Side chains at the interface of a nanobody and a sulfur carrier protein

The starting design is a 126-residue nanobody set against the molybdopterin synthase sulfur carrier subunit from Burkholderiales. All structures and outcomes here are computed predictions, and none is measured.

Target sequence: MSGATIKVLYFARVAELVGKRTEDWPLAETVTGAQLLAALAARYPQLEPAERLKLAVNQTHVKVGASVRPGDEVAVFEPVTGG

Starting design: QVQLVESGGALVQPGGSLRLSCAASGFTSSNVIMRWYRQAPGKEREWVAAIVLLSGYTTYEDSVKGRFTISRDDARNTVYLQMNSLKPEDTAVYYCAAVEVRLSDDGIIPKRPSHWGQGTQVTVSS

The predicted pose of the binder on its target:
């Protein structure tokens, strides 16, 4: 299997801060949601204004200890009302 | 208290290489992002590279990809920036900075860097 990835989807203000709505993110082995979110925060310093980054894996809202595996679809968003 | 000390800045010729070091201590969390920034005279500070200390994930600003490499030495709590193929445009004071990422059950809270070193001067000139 070459070029193992996940598909990352950015919503609302997260998409605005990152400057894209989707991206194929290299991921060769299983990580936690926390590890993925930390990697995204490291990649995009533009995310500093976000109060909180959350994720859903394959359309299911998860806690940050959940597994993210190669081939998953991951939504990243901010739980801010209004705006 | 978090302390960051940069070293390794020097005067080099175009095409040359340097390795910068950032010695770090005092973190209260294992979820730390270390970043290198640089600031040229009369310009705003700009992000250069980052590493997530726990996982080793690295990432770079586009203009330095392929020339700069960020790495870590877990035994010494030190982060490095290897800079190759240096250009006059790379002339700047280089700073390391730390972001302690807070975890909650349902997310992470990204923060502005709250801890900065004093900087190390890199000058690329003939």

Numbering runs sequentially along each chain, without an antibody scheme. The binder's CDR1 and CDR2 loops cover a target helix, with Ile33, Ala50, Val52, Tyr57 and Thr59 gathered around target Ala38 through Arg43. Binder Arg35 hydrogen-bonds to the backbone of target Ala41 and forms a salt bridge with Glu48. CDR3 lies along the target strand from Arg52 to Lys54. Each round mutates only the binder, working from the running best, which at first is this design.

1. Binder Ile33 rests on target Ala41 and Ala42, Val52 on Ala38 and Arg112 on Glu48, while Ile109 grazes Glu51 and Arg52. Do Ile33 to Phe, Val52 to Ser, Ile109 to Leu and Arg112 to Ser improve recognition of the target? No, predicted recognition worsens sharply. No reliable binding arrangement emerges, so the contacts cannot show which mutation is responsible.

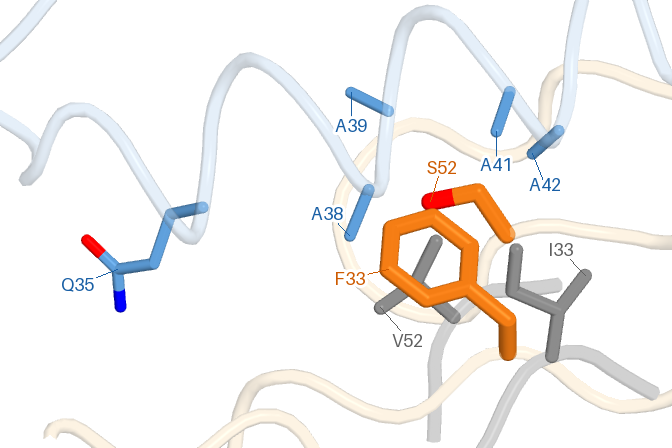
Ile33 to Phe and Val52 to Ser near target Ala38, Ala41 and Ala42, with old side chains gray, new ones orange and target residues blue. Dashes in these pictures mark polar contacts in a single prediction; the text follows the consensus of the predictions, so the two can differ.

2. Binder Pro110 touches target Ala50 and Leu53, and Arg112 touches Glu48. How does a variant with Pro110 to Ser and Arg112 to Leu stack up against the running best? Roughly level in predicted binding. Ser110 only brushes target Glu51 and Arg52, and Leu112 has no lasting contact. The binder shifts, losing a backbone hydrogen bond to target Val64 and gaining a hydrogen bond to Lys54, a trade that may even out.

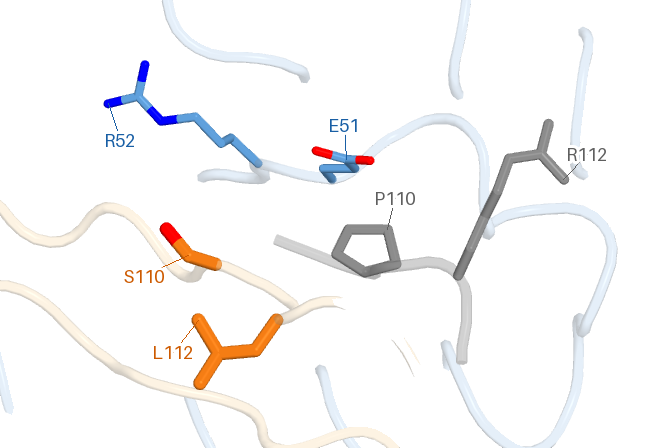
Pro110 to Ser and Arg112 to Leu near target Glu51 and Arg52, with the old binder overlaid on the new pose.

3. Binder Tyr57 lies against target Trp25, Ala39 and Ala42, Pro110 against Ala50 and Leu53, and Arg112 against Glu48, which Lys111 grazes. Would Tyr57 to Arg, Pro110 to Met, Lys111 to Asn and Arg112 to Leu leave it binding any differently? Yes, far more weakly in the prediction, with no dependable placement. A charge on the nonpolar patch under Tyr57 is one possible cause.

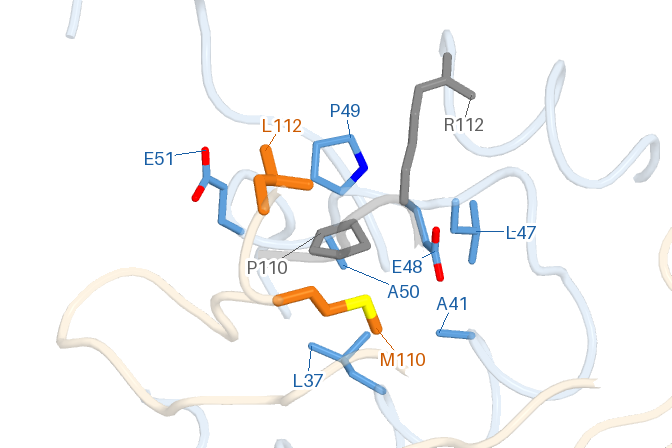
Pro110 to Met and Arg112 to Leu near target Leu47, Glu48 and Ala50.

4. Binder Ile33 and Tyr57 cover the target's helix alanines, Asp105 bonds backbone to backbone with target Val64, and Gly107 skims the strand. With Ile33 to Ser, Tyr57 to Glu, Asp105 to Leu and Gly107 to Arg, would you call the result a stronger or weaker binder? Much weaker, as modelled, and its position is uncertain. Serine and glutamate probably make poor covers for nonpolar alanines, though neither is tested alone.

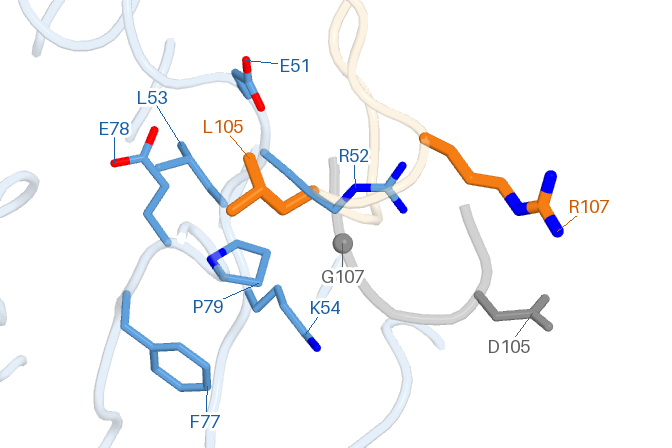
Asp105 to Leu and Gly107 to Arg, overlaid on the earlier pose near target Arg52, Lys54 and Pro79.

5. Binder Val52 meets target Ala38, and Tyr57 meets Trp25, Ala39 and Ala42. Are Val52 to Phe and Tyr57 to Met expected to increase affinity? No; a large decrease is expected, and no convincing complex forms. Phenylalanine may crowd the helix, while methionine gives up a flat ring.

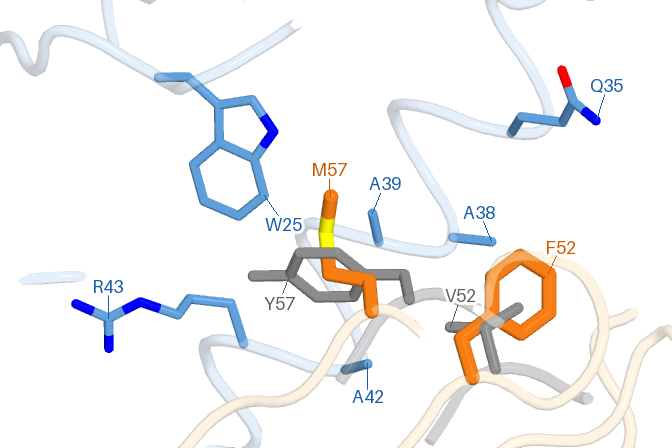
Tyr57 to Met and Val52 to Phe near target Trp25, Ala38 and Ala42.

6. Binder Val52 touches target Ala38, Ile108 touches Leu37 and Leu53, Arg112 touches Glu48, and Ser114 has no regular partner. Do Val52 to Ile, Ile108 to Phe, Arg112 to Asp and Ser114 to Tyr confer better recognition? No, computed recognition falls steeply. Aspartate might repel target Glu48, but without a trustworthy structure this is conjecture.

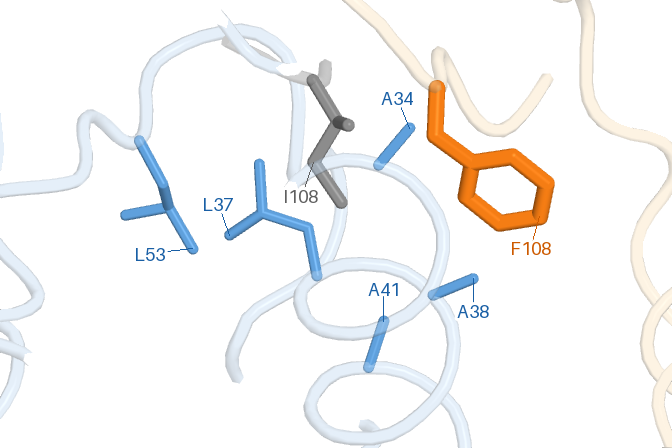
Ile108 to Phe near target Leu37, Ala38 and Leu53.

7. Binder Tyr57 covers target Trp25 and the helix, Asp105 bonds to Val64, Gly107 skims the strand, and Arg112 meets Glu48. How does a variant with Tyr57 to Asp, Asp105 to Tyr, Gly107 to Leu and Arg112 to Lys compare with the running best? Far behind in predicted binding, with no settled placement. Swapping the ring at 57 for a short acid is a plausible contributor.

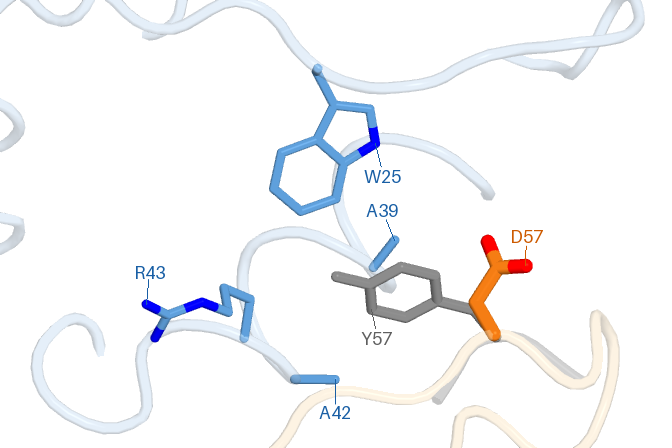
Tyr57 to Asp, overlaid on the earlier pose near target Trp25, Ala39 and Ala42.

8. Binder Tyr57 spans target Trp25, Ala39 and Ala42. Would Tyr57 to Leu alone make it bind any differently? Yes, it is predicted to bind more weakly. Leucine keeps target Ala39 but trades Trp25 and Ala42 for Val31 and Gln35. Nearby binder residues gain helix contacts without making up the loss, suggesting that the ring's shape and reach matter beyond its nonpolar character.

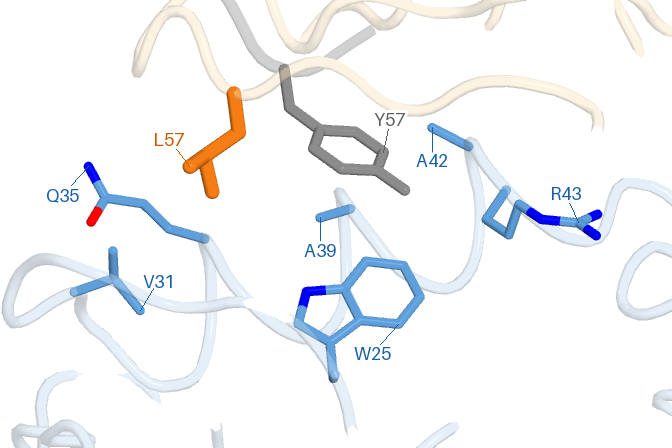
Tyr57 to Leu among target Trp25, Val31, Gln35, Ala39 and Ala42.

9. Binder Ser104 lightly brushes target Arg52 and Val64. If Ser104 to Tyr is made, is the binder stronger or weaker? Neither; predicted binding is comparable. Tyrosine leans on target Arg52 while binder Pro110 loses target Ala50, so the added contact apparently brings no net benefit.

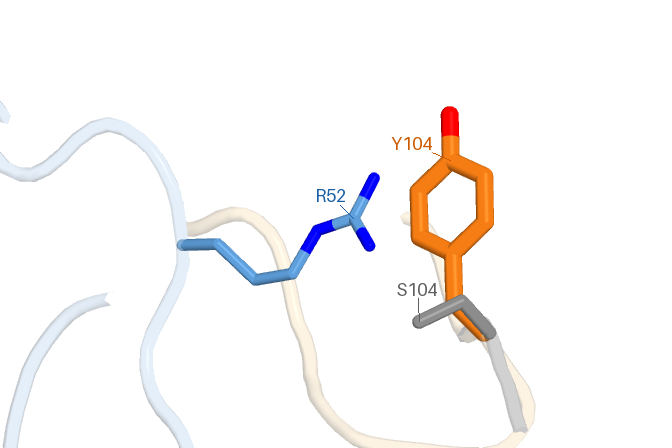
Ser104 to Tyr beside target Arg52.

10. Binder Arg35 engages target Ala41, Pro45 and Glu48, Thr59 meets Ala42 and Arg43, Leu103 meets Ala34, and Ile109 grazes Glu51 and Arg52. Are Arg35 to Lys, Thr59 to Ile, Leu103 to Phe and Ile109 to Val expected to raise affinity? No; a large drop is expected, with no credible docking. Lysine keeps the charge but may be unable to bridge a backbone oxygen and a glutamate as arginine does. The other mutations could also be responsible.

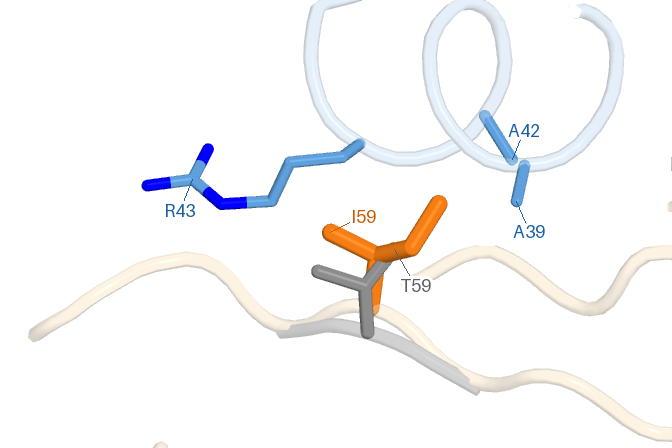
Thr59 to Ile, overlaid on the earlier pose near target Ala39, Ala42 and Arg43.

11. Binder Arg35 pairs with target Glu48, Tyr57 covers Trp25 and the helix, Asp105 bonds to Val64, and Asp106 pairs with Arg52 and Lys54. Do Arg35 to Gln, Tyr57 to Phe, Asp105 to Glu and Asp106 to Gly improve recognition? No, modelled recognition is far poorer, and the arrangement is unresolved. Removing salt bridges from two separate loops is a likely contributor.

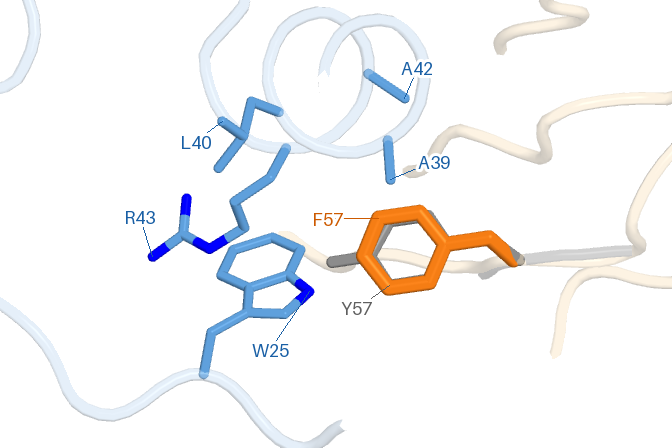
Tyr57 to Phe, overlaid on the earlier pose near target Trp25, Ala39 and Ala42.

12. Binder Val52 and Thr59 sit on the target helix, Asp106 pairs with target Arg52 and Lys54, and Gly107 skims the same strand. Where do Val52 to Trp, Thr59 to Gln, Asp106 to Trp and Gly107 to Trp leave the variant against the running best? Far behind in predicted binding. No clear fit is found, perhaps because the tryptophans are too bulky and the aspartate's charge is gone.

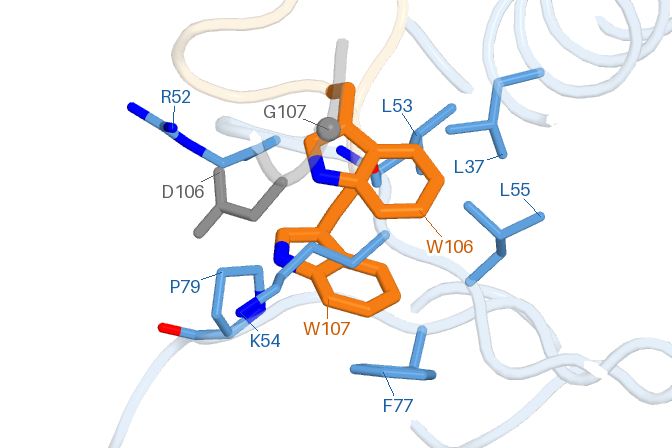
Asp106 to Trp and Gly107 to Trp, overlaid on the earlier pose near target Arg52, Lys54 and Pro79.

13. Binder Pro110 rests on target Ala50 and Leu53. Would Pro110 to Met alone leave it binding any differently? Yes, much more strongly by prediction, and this variant replaces the starting design as the running best. Methionine reaches target Ala41, Leu47 and Glu48 and forms a backbone hydrogen bond with target Ala50. Binder Val99 takes over from Arg112 against Glu48. The gain plausibly comes from a longer nonpolar side chain plus the backbone NH that proline lacks. In round 3, the accompanying mutations apparently mask this benefit.

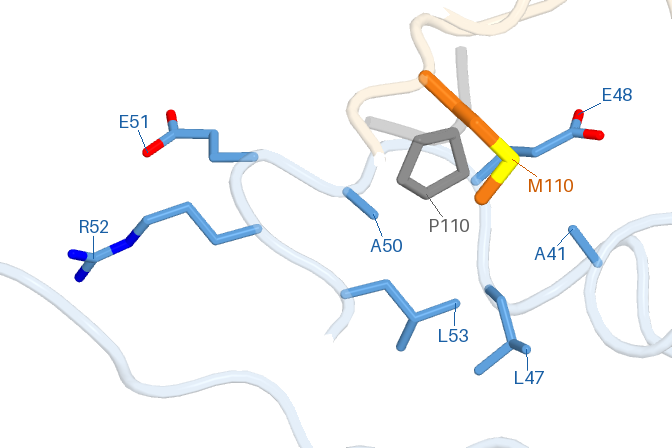
Pro110 to Met among target Ala41, Leu47, Glu48 and Ala50.

14. Binder Leu103 touches target Ala34, Gly107 skims the strand, Ile108 meets Leu37 and Leu53, and Pro113 grazes Glu48. With Leu103 to Glu, Gly107 to Glu, Ile108 to Phe and Pro113 to Tyr, would you call the binder stronger or weaker? Stronger, as computed, and all four carry forward. Glu107 forms a salt bridge with target Arg52 and lies against Lys54 and Pro79. Phe108 keeps the old contacts and adds target Ala34 and Ala38, Glu103 adds Val64, and Tyr113 has no stable contact. Charge pairing and fuller packing may both help, but their shares cannot be separated. Phe108 is also present in round 6, so it does not ensure a gain.

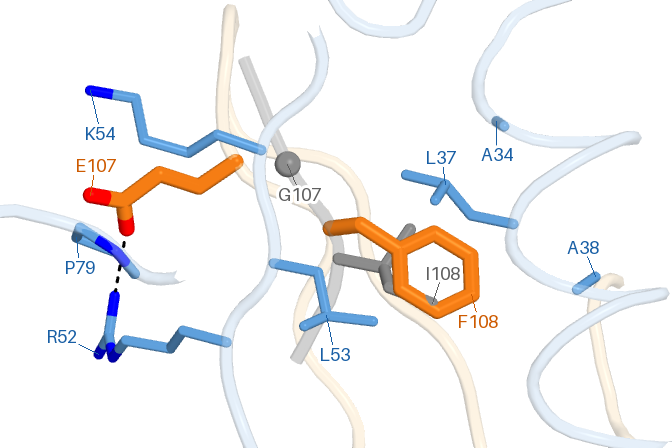
Ile108 to Phe and Gly107 to Glu near target Leu37, Arg52, Leu53 and Lys54.

15. Binder Arg35 holds the target's helix backbone and Glu48, Glu103 meets Ala34 and Val64, Glu107 pairs with Arg52, and Phe108 lies between the helix and Leu53. Are Arg35 to Phe, Glu103 to Ile, Glu107 to Arg and Phe108 to Pro expected to increase affinity? No; a steep decrease is expected, and the binder sits differently. Ile103 keeps the same partners, but Phe35 meets only target Ala42, Arg107 grazes Val64, and Pro108 moves to Glu51 and Val64. Lost salt bridges probably contribute, as may proline's inability to donate a backbone hydrogen bond.

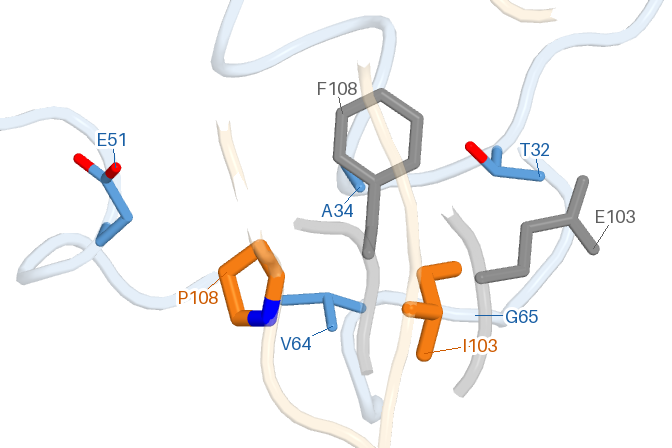
Phe108 to Pro and Glu103 to Ile near target Ala34, Glu51 and Val64, with the old binder overlaid on the new pose.

16. In the running best, binder Met110 touches target Glu51 and Leu53 and shares a backbone hydrogen bond with Glu51. Does Met110 to Lys confer improved recognition? No, predicted recognition worsens. Lysine keeps that bond and adds others to the backbone of target Leu47 and Ala50, but loses the packing. The new bonds may not repay the cost of drawing a charge away from water.

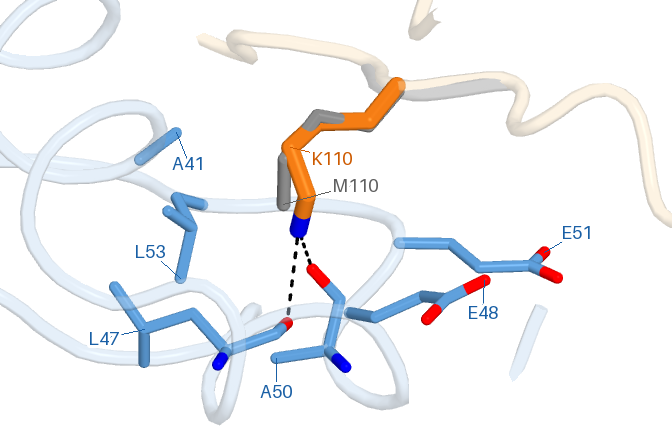
Met110 to Lys near target Leu47, Ala50, Glu51 and Leu53.

17. Neither binder Val32 nor Lys111 consistently touches the target. How does a variant with Val32 to Tyr and Lys111 to Gly stack up against the running best? Ahead of it in predicted binding, and both mutations are kept. Neither new residue makes steady contact either. Binder Met110 gains target Leu47 and Glu48, and Phe108 exchanges Ala34 for Ala41, while some other contacts lapse. CDR3 may settle differently, but the contacts offer no direct explanation.

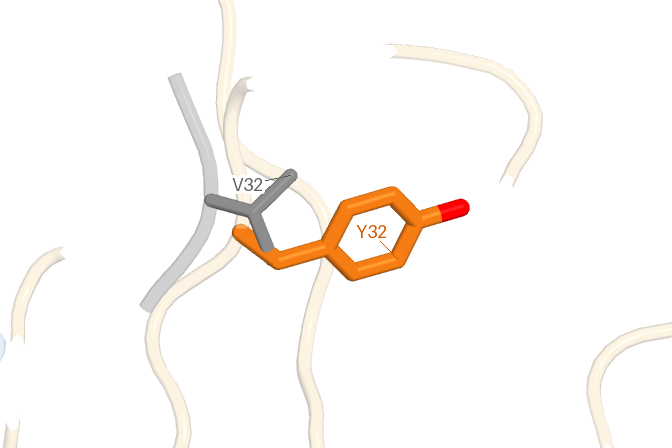
Val32 to Tyr, with no target residue near enough to draw.

18. Binder Val52 touches target Ala38, Glu103 touches Ala34 and Val64, Ser114 now hydrogen-bonds to Glu48, and Leu54 has no regular partner. Would Val52 to Ile, Leu54 to Gly, Glu103 to Tyr and Ser114 to Tyr change how it binds? Yes, predicted binding weakens. Ile52 adds target Ala42, Gly54 stays clear, Tyr103 keeps the same partners, and Tyr114 meets Glu48 without the hydrogen bond. That loss may matter, as may binder Met110 losing its packing against target Leu47, Glu51 and Leu53.

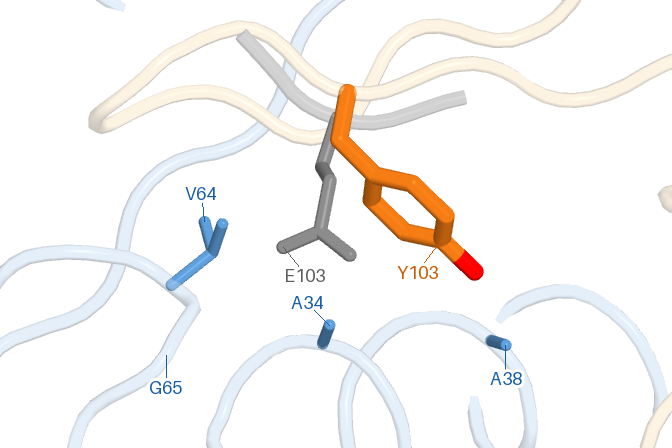
Glu103 to Tyr near target Ala34 and Val64.

19. Binder Ala50 sits against target Ala42, and Met110 against Leu47, Glu48, Glu51 and Leu53. If Ala50 to Leu and Met110 to Asn are made, is the binder stronger or weaker? Much weaker, the prediction says, with no secure placement. Leucine may crowd the helix, and the shorter, polar asparagine may fail to replace methionine's packing.

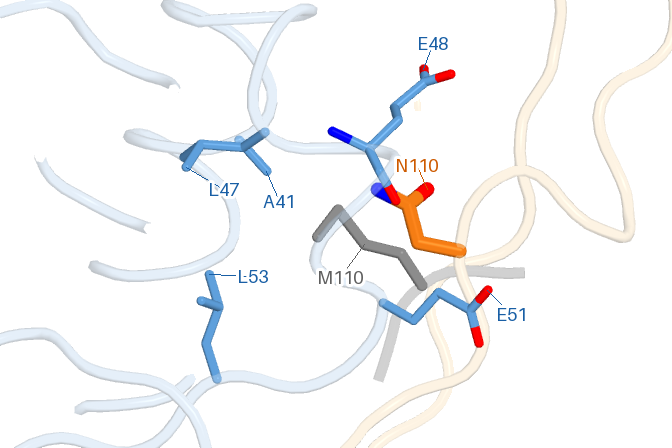
Met110 to Asn, overlaid on the earlier pose near target Leu47, Glu48 and Leu53.

The best design overall comes from round 17. It carries Val32 to Tyr, Leu103 to Glu, Gly107 to Glu, Ile108 to Phe, Pro110 to Met, Lys111 to Gly and Pro113 to Tyr. It is predicted to bind far better than the start, through a confidently modelled interface.

Final design: QVQLVESGGALVQPGGSLRLSCAASGFTSSNYIMRWYRQAPGKEREWVAAIVLLSGYTTYEDSVKGRFTISRDDARNTVYLQMNSLKPEDTAVYYCAAVEVRESDDEFIMGRYSHWGQGTQVTVSS

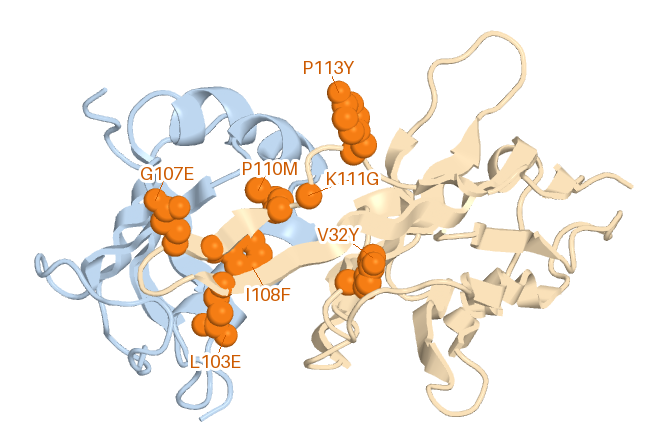
The final complex, with the target pale blue, the binder pale orange and side chains that differ from the start as orange spheres.

What does this target want from a binder? Over its alanine-rich helix, the predictions favor compact side chains at binder positions 33, 50, 52 and 59, with tyrosine at 57 reaching target Trp25 and arginine at 35 linking the helix backbone to target Glu48. Of these, only the preference for tyrosine over leucine is tested alone.

In CDR3, the clearest predicted preference is for a long, uncharged methionine at 110, beside target Leu47 and Leu53. The favored design also has an aromatic ring at 108 between helix and strand, and backbone hydrogen bonds to target Glu51, Leu53 and Val64. Its acidic residues at 105, 106 and 107 pair with target Lys63, Lys54 and Arg52, respectively.

The predictions disfavor leucine at binder position 57 and proline or lysine at 110. Less certainly, because the mutations come in groups, they also weigh against extra bulk at 50 or 52, replacing Arg35, and removing the acids that face the target's basic strand.